# Designing a minibinder against ribosomal protein eL22

Our target is large ribosomal subunit protein eL22.

Target sequence: MGGQKKKQVLKFTLDCTHPVEDGIMDAANFEQFLQERIKVNGKAGNLGGGVVTIERSKSKITVTSEVPFSKRYLKYLTKKYLKKNNLGDWLCVVINQDEEEEEDKD

Starting binder: PSNKELARRFVRTLLEGGIDDEDEVRRLIRRYLPSLRSKDVIDFLAYNWRNYRGDPEEFIELIVYFLENQDDDQ

Here is the predicted structure of the unmutated complex.
């Protein structure tokens, strides 16, 4: 009966509206960077077929994770992307963590 | 010792000890990186060592970032 923990699904929204409207960021390029850099999907360089998902709607990127994941890790990656692309240290991407979602299975 | 030296020593301990067990990594985080206070960061590091042991320099950089940015989690 080893099921001490329920599976949790963490959800984060990266809101790139301002830097995209200012013409300094390409949200699709940033989405691709996240897909290539997030290493929490069981194997380096891929998303593990759904363990972590990354979806974009216009200038908002949604990241979901069935494994331990941190908003601070997303901040790290965002800052790395901004510095690599010479966009400075502006806190122009807003990262919010939504409520945890649990999958209730019978 | 600097945060980089602390992170480097911690990662060396993991590599030299062949540590892969998540609970053992978490225990070692609390021993060698006691200033990390955030549970989600500790859990993230403990779980993800398995994904980063092929790139220990990146894991060191990540630990340094977490050590230096503990108050930004709001």
């Amino acid at each position: 009966m080893g099921g001490q923990k329920k599976k949790q699904v963490l959800k984060f929204t990266l809101d790139c509206t301002h830097p995209v409207e200012d013409g300094i960021m390409d949200a699709a390029n940033f989405e691709q960077f996240l897909q290539e850099r997030i290493k929490v999907n069981g194997k380096a360089g891929n998303l593990g077929g759904g363990v972590v998902t990354i979806e974009r709607s216009k200038s908002k990127i949604t990241v979901t994770s069935e494994v331990p994941f941190s908003k601070r890790y997303l901040k790290y990656l965002t800052k790395k992307y901004l510095k690599k692309n010479n966009l400075g240290d502006w806190l122009c991407v807003v990262i919010n963590q939504d409520e945890e979602e649990e999958e209730d299975k019978d | 010792p600097s945060n980089k030296e602390l992170a480097r020593r911690f990662v060396r301990t993991l590599l030299e000890g062949g540590i892969d067990d998540e609970d053992e990594v978490r225990r070692l985080i609390r021993r060698y990186l006691p200033s990390l206070r955030s549970k989600d960061v500790i859990d993230f590091l403990a779980y993800n060592w398995r994904n980063y042991r092929g790139d220990p320099e990146e894991f060191i950089e990540l630990i340094v970032y977490f050590l230096e940015n503990q108050d930004d989690d709001q």

Every structure here, and every gain or loss in binding, is a computed prediction that no measurement has confirmed.

## Around the target's S70, Y73 and Y76

We begin with D40→F + L62→M. The binder's D40, in helix 3, hydrogen-bonds to target S70, while its L62, in helix 4, rests against target Y73 and Y76. Predicted binding is about the same, so the starting design remains the running best. F40 trades the hydrogen bond for contact with target L10, and M62 keeps both tyrosines, suggesting some tolerance at these positions.

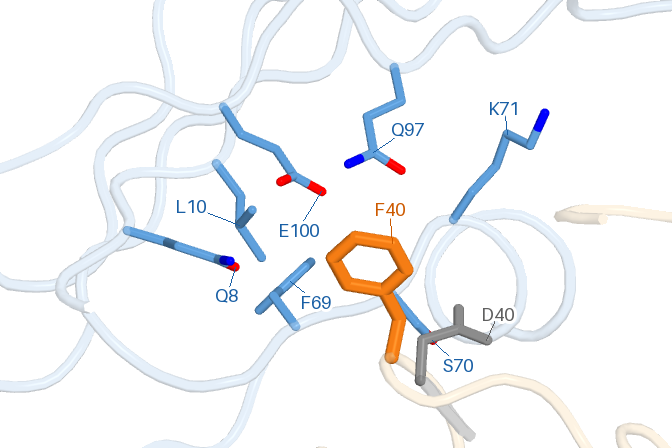
D40→F, with the old side chain gray, the new one orange, and target residues including L10 and S70 blue. In every panel, a dashed line is a polar contact in that particular model; some don't hold up in repeat predictions, and the text doesn't count them.

Next comes E58→F + D72→Y. In helix 4, E58 forms a salt bridge with target R37, and the binder's loop residue D72 grazes target K75. This design is predicted to bind far worse. It cannot be placed reliably on the target, so we have no contacts to explain why, and cannot blame either replacement alone.

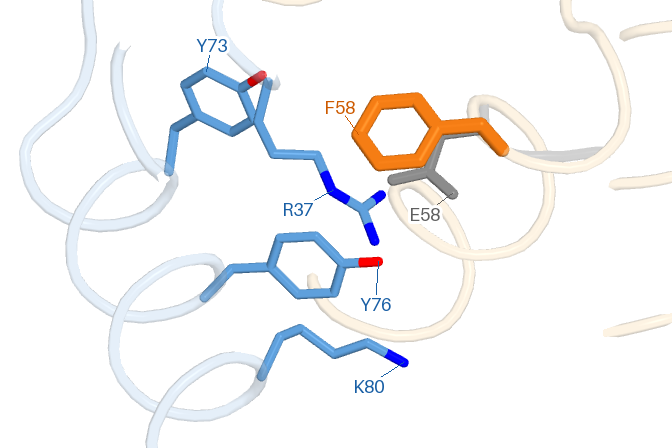
E58→F, with target R37, Y73, Y76 and K80.

Now take V41→D, in helix 3, where the valine leans on target R72. The replacement is predicted to boost binding, and joins the running best. Aspartate keeps that contact, adds a salt bridge to the arginine, and takes over the hydrogen bond to target S70 from binder D40. A short carboxylate probably suits this spot because it serves both neighbours at once.

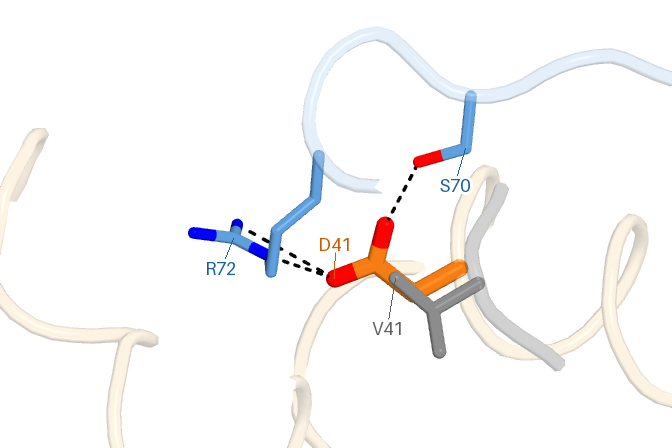
V41→D beside target S70 and R72.

Further along helix 3 we have F44→Y + Y47→D. F44 lies against target F69, S70 and Y73, and Y47 covers target V67 and P68. We expect a far weaker binder, and no dependable model of the complex emerges. Adding polar groups to a largely nonpolar contact may be costly, though the two effects cannot be separated.

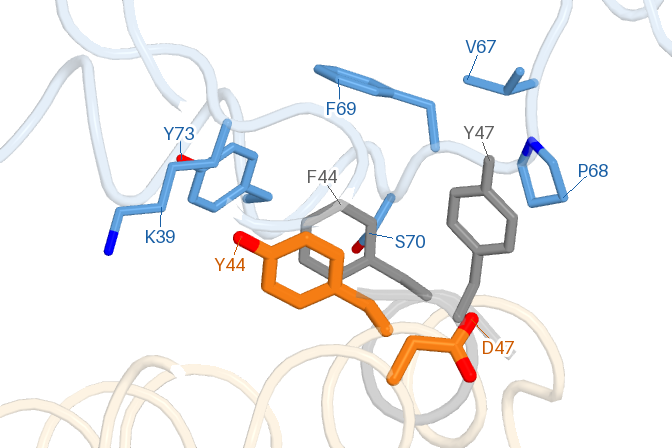
F44→Y + Y47→D, with target V67, P68, F69 and Y73.

What about E61→T? This helix 4 glutamate touches and hydrogen-bonds to target Y76, and pairs with target K80. Predicted binding hardly moves, and the running best stands. Threonine retains only the packing against Y76, so those polar bonds may be worth little, as often happens where water competes for them.

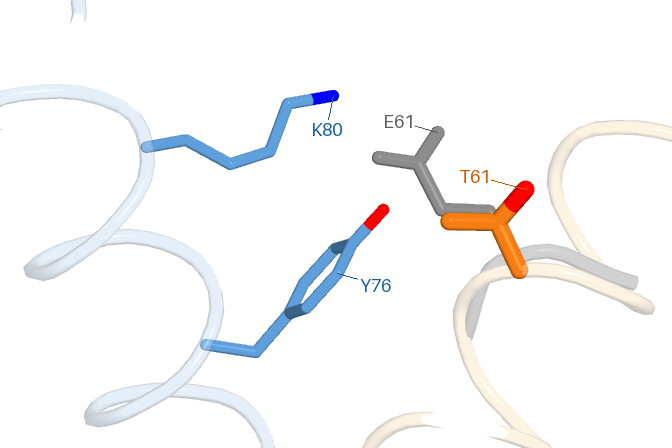
E61→T beside target Y76 and K80.

## The target's K39–G42 loop and the helix bearing Y76

Consider N51→S + Y65→F. N51, in helix 3, contacts target V40, N41 and G42, hydrogen-bonding to the backbone at N41 and G42. Y65, in helix 4, lies along target R72, K75, Y76 and K79. The design is predicted to bind more tightly, and both replacements are carried forward.

Serine preserves the backbone bonds, phenylalanine preserves the packing, and binder Y47 gains a hydrogen bond to target N41. A smaller residue may let that loop settle better, but either replacement could be responsible.

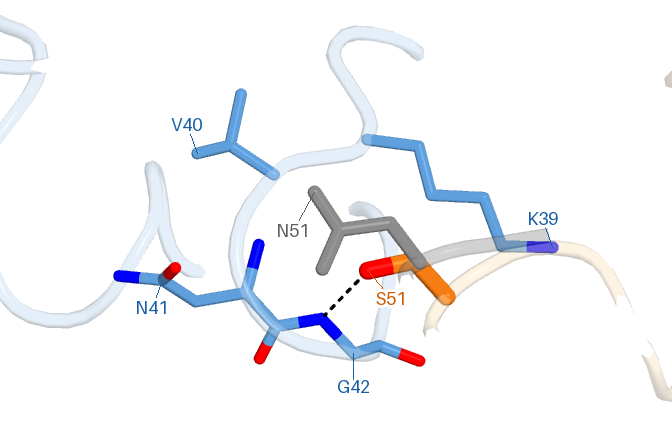
N51→S beside target K39, V40, N41 and G42.

With L62→I we return to the helix 4 leucine that meets target Y73 and Y76. The design is expected to bind about equally well, so leucine stays. Isoleucine reaches both rings, as methionine did, which suggests that several hydrophobic shapes will fit.

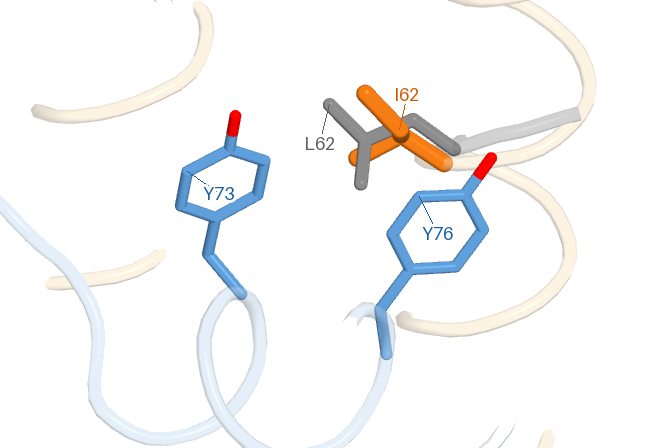
L62→I against target Y73 and Y76.

## Around the target's R72

In D41→N, we change the binder aspartate that hydrogen-bonds to target S70 and forms a salt bridge with target R72. This is predicted to diminish binding. Asparagine has nearly the same shape and keeps the hydrogen bond and packing, but loses the salt bridge. We can infer that the charge matters.

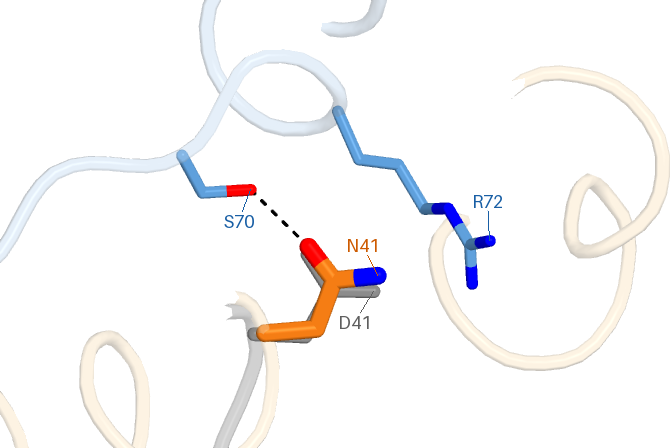
D41→N, with target S70 and R72.

D40→E + D41→L alters that same aspartate and its neighbour D40, which now only brushes target F69, S70 and Q97. The pair is predicted to bind far more weakly. E40 picks up the bond to S70, but L41 can only lie against target R72, and contacts elsewhere fall away. The missing salt bridge probably contributes.

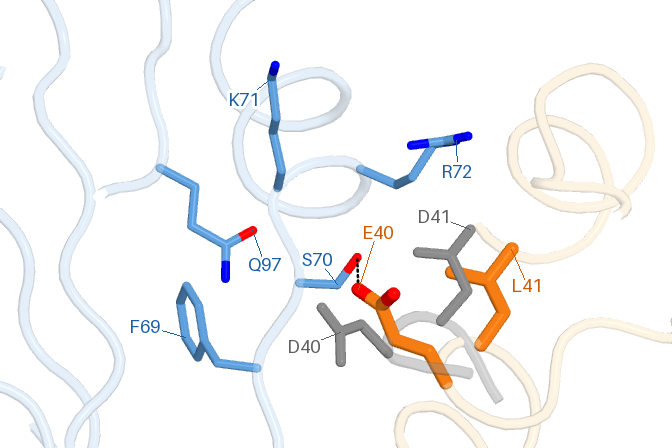
D40→E + D41→L, with target F69, S70, R72 and Q97.

Suppose we make D41→Y, putting a ring where aspartate links target S70 and R72. This is expected to be a much weaker binder. Tyrosine touches both residues and even hydrogen-bonds to the arginine, yet a bulky neutral group seems a poor substitute for a compact charge.

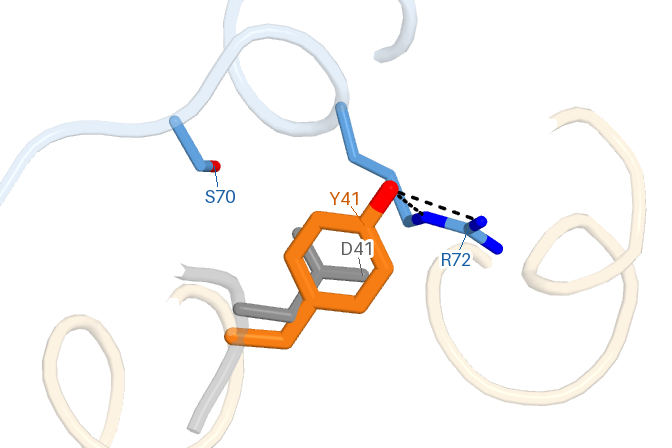
D41→Y beside target S70 and R72.

Moving to the loop after helix 4, we try N69→V. The binder's N69 uses its backbone to hydrogen-bond to target R72. The design is predicted to bind worse. Valine finds target W90, but the backbone bond disappears, perhaps because the branched side chain shifts the loop.

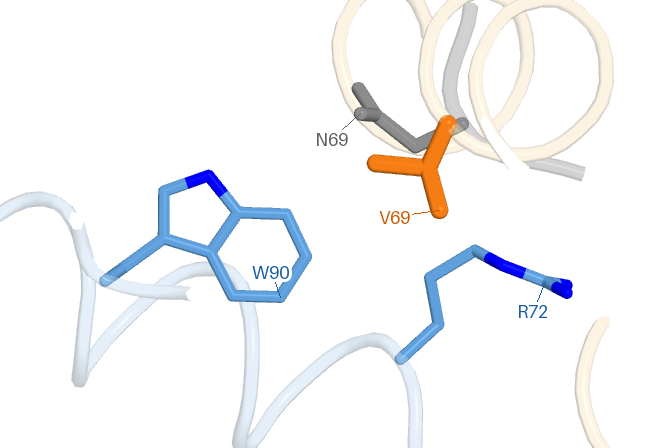
N69→V, with target R72 and W90.

Then comes D41→N + S51→H. Binder D41 engages target S70 and R72, while S51 bonds to the backbone of target N41 and G42. Together the replacements are predicted to diminish binding. The salt bridge goes again, and histidine bonds to target N41 without keeping serine's backbone bonds. Since D41→N is unfavorable by itself, we learn little about histidine.

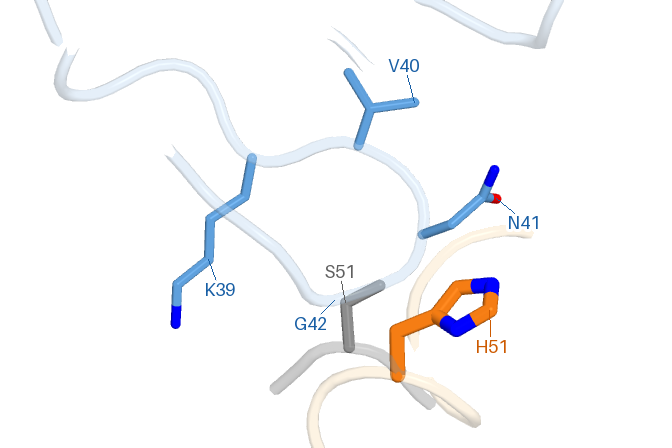
S51→H beside target K39, V40, N41 and G42.

D41→E lengthens the acidic side chain facing target S70 and R72 by one carbon. It is predicted to bind more weakly, so aspartate stays. Glutamate keeps the salt bridge but gives up the hydrogen bond to S70. Apparently this position depends on reach as well as charge.

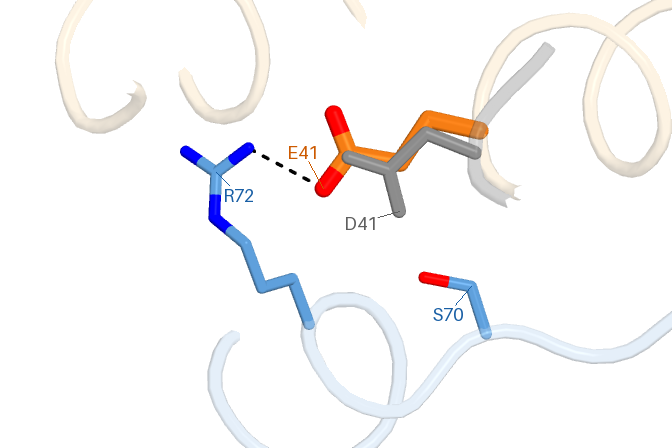
D41→E, with target S70 and R72.

## The surface around the target's Y73 and K39

Now look at F44→K, at the helix 3 ring that sits on target F69, S70 and Y73. The design is predicted to bind far worse. Lysine still reaches F69 and Y73, but a flexible, charged chain probably fits poorly against these aromatic rings, especially on a target so rich in positive charge.

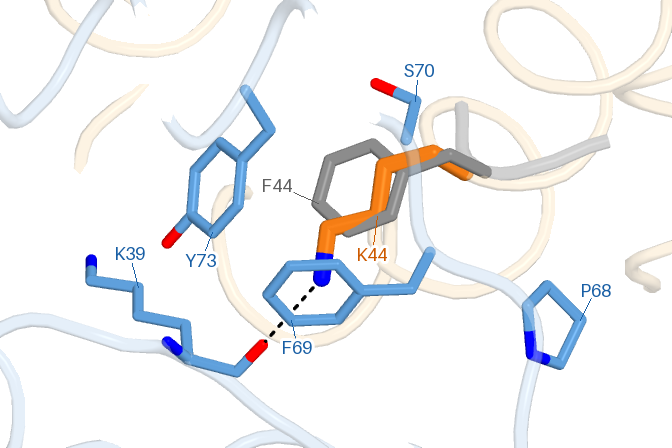
F44→K among target F69, S70 and Y73.

In F66→Y + D72→V, the helix 4 phenylalanine contacts target S70, R72 and Y73, while binder D72 has no lasting partner. We expect a weaker binder. Tyrosine keeps the packing and adds hydrogen bonds to S70 and the Y73 backbone, and valine just skims target K75. These contacts don't explain the loss, which could come from either replacement.

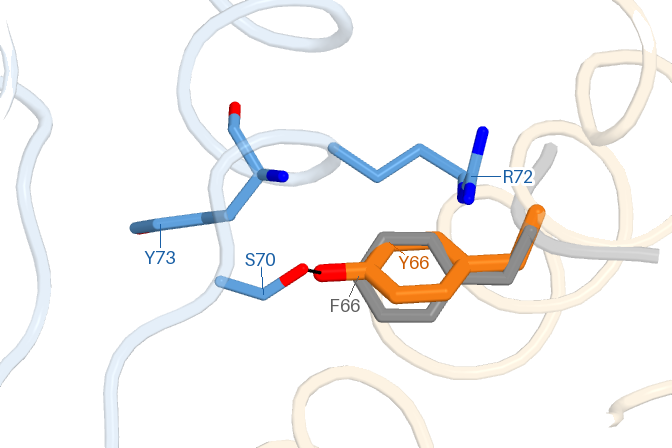
F66→Y, with target S70, R72 and Y73.

F59→Y changes a helix 4 residue that makes no persistent contact with the target. Predicted binding is essentially unchanged, and we keep the running best. Tyrosine finds no partner on the target either, presumably because it lies outside the interface.

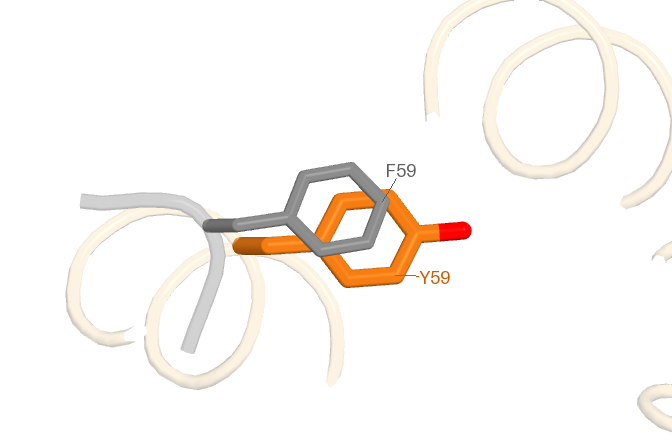
F59→Y, with no target residue near enough to show.

Back in helix 3, Y52→F removes the hydroxyl from a residue that lies against target K39 and hydrogen-bonds to target Y73. The design is predicted to bind better and becomes the running best. The ring now packs against both K39 and Y73, and binder N48 gains contact with target V40. Nonpolar packing here seems to be worth more than the hydrogen bond.

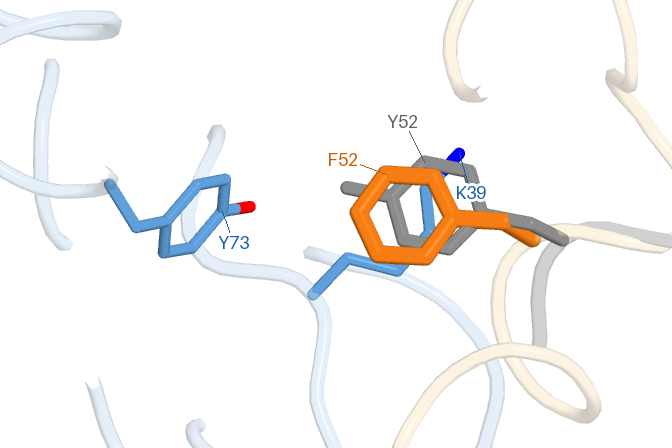
Y52→F beside target K39 and Y73.

We turn to F44→W + D73→N. F44 contacts target F69, S70 and Y73, and the binder's loop residue D73 pairs with target K75. This combination is predicted to bind more weakly. Tryptophan keeps the same partners, but the D73 salt bridge is lost, as is one between binder E58 and target K39. Extra bulk, lost charge or both could account for it.

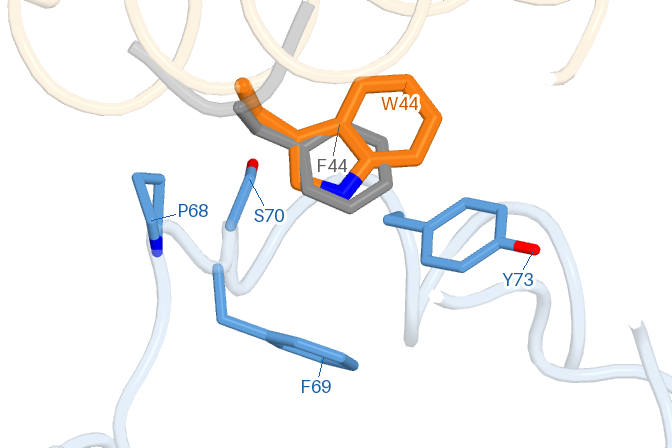
F44→W among target P68, F69, S70 and Y73.

And S51→Y? The serine touches target K39 and G42 and bonds to the backbone of target N41 and G42. The replacement is predicted to diminish binding, so serine stays. Tyrosine merely rests on N41, and binder Y47 and N48 lose their contacts with that loop. The ring is probably too large to sit close to the backbone.

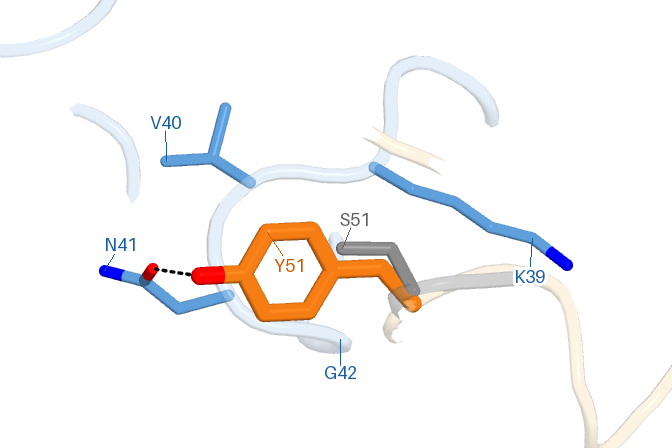
S51→Y beside target K39, V40, N41 and G42.

## The whole interface

The best design overall carries V41→D + N51→S + Y52→F + Y65→F, and is predicted to bind far more tightly than the starting binder.

Final binder: PSNKELARRFVRTLLEGGIDDEDEVRRLIRRYLPSLRSKDDIDFLAYNWRSFRGDPEEFIELIVFFLENQDDDQ

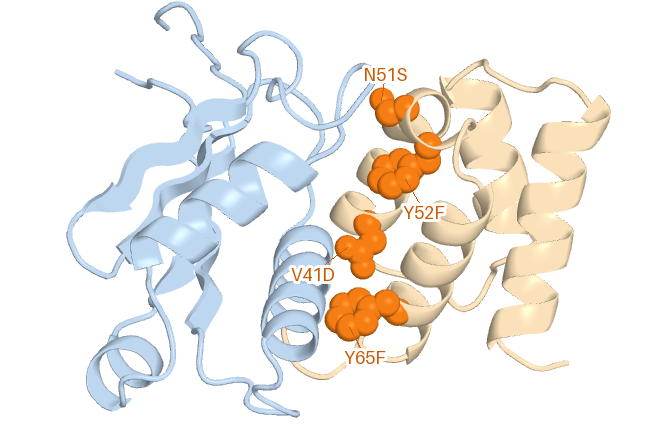
The final complex, with the target pale blue, the binder pale orange, and side chains that differ from the start as orange spheres.

So what does this target want? At binder position 41, the predictions favor aspartate, whose length and charge suit target S70 and R72 together. They favor phenylalanine at 44 and 52, against target Y73 and its surroundings. At 51, they favor a small polar residue that can bond to the backbone of target N41 and G42, although serine's gain is seen only alongside F65.

In the modelled complex, binder Y47 covers target V67 and P68, while binder L62, F65 and F66 form a hydrophobic face against the target helix bearing R72 and Y76. Binder positions 59, 61 and 62 tolerate the replacements tried.

The predictions argue against neutral or longer side chains at 41, lysine at 44, a large ring at 51 and valine at 69. With less certainty, since these positions change only in pairs, they also favor leaving the binder's Y47, F66 and acidic E58, D72 and D73 as they are.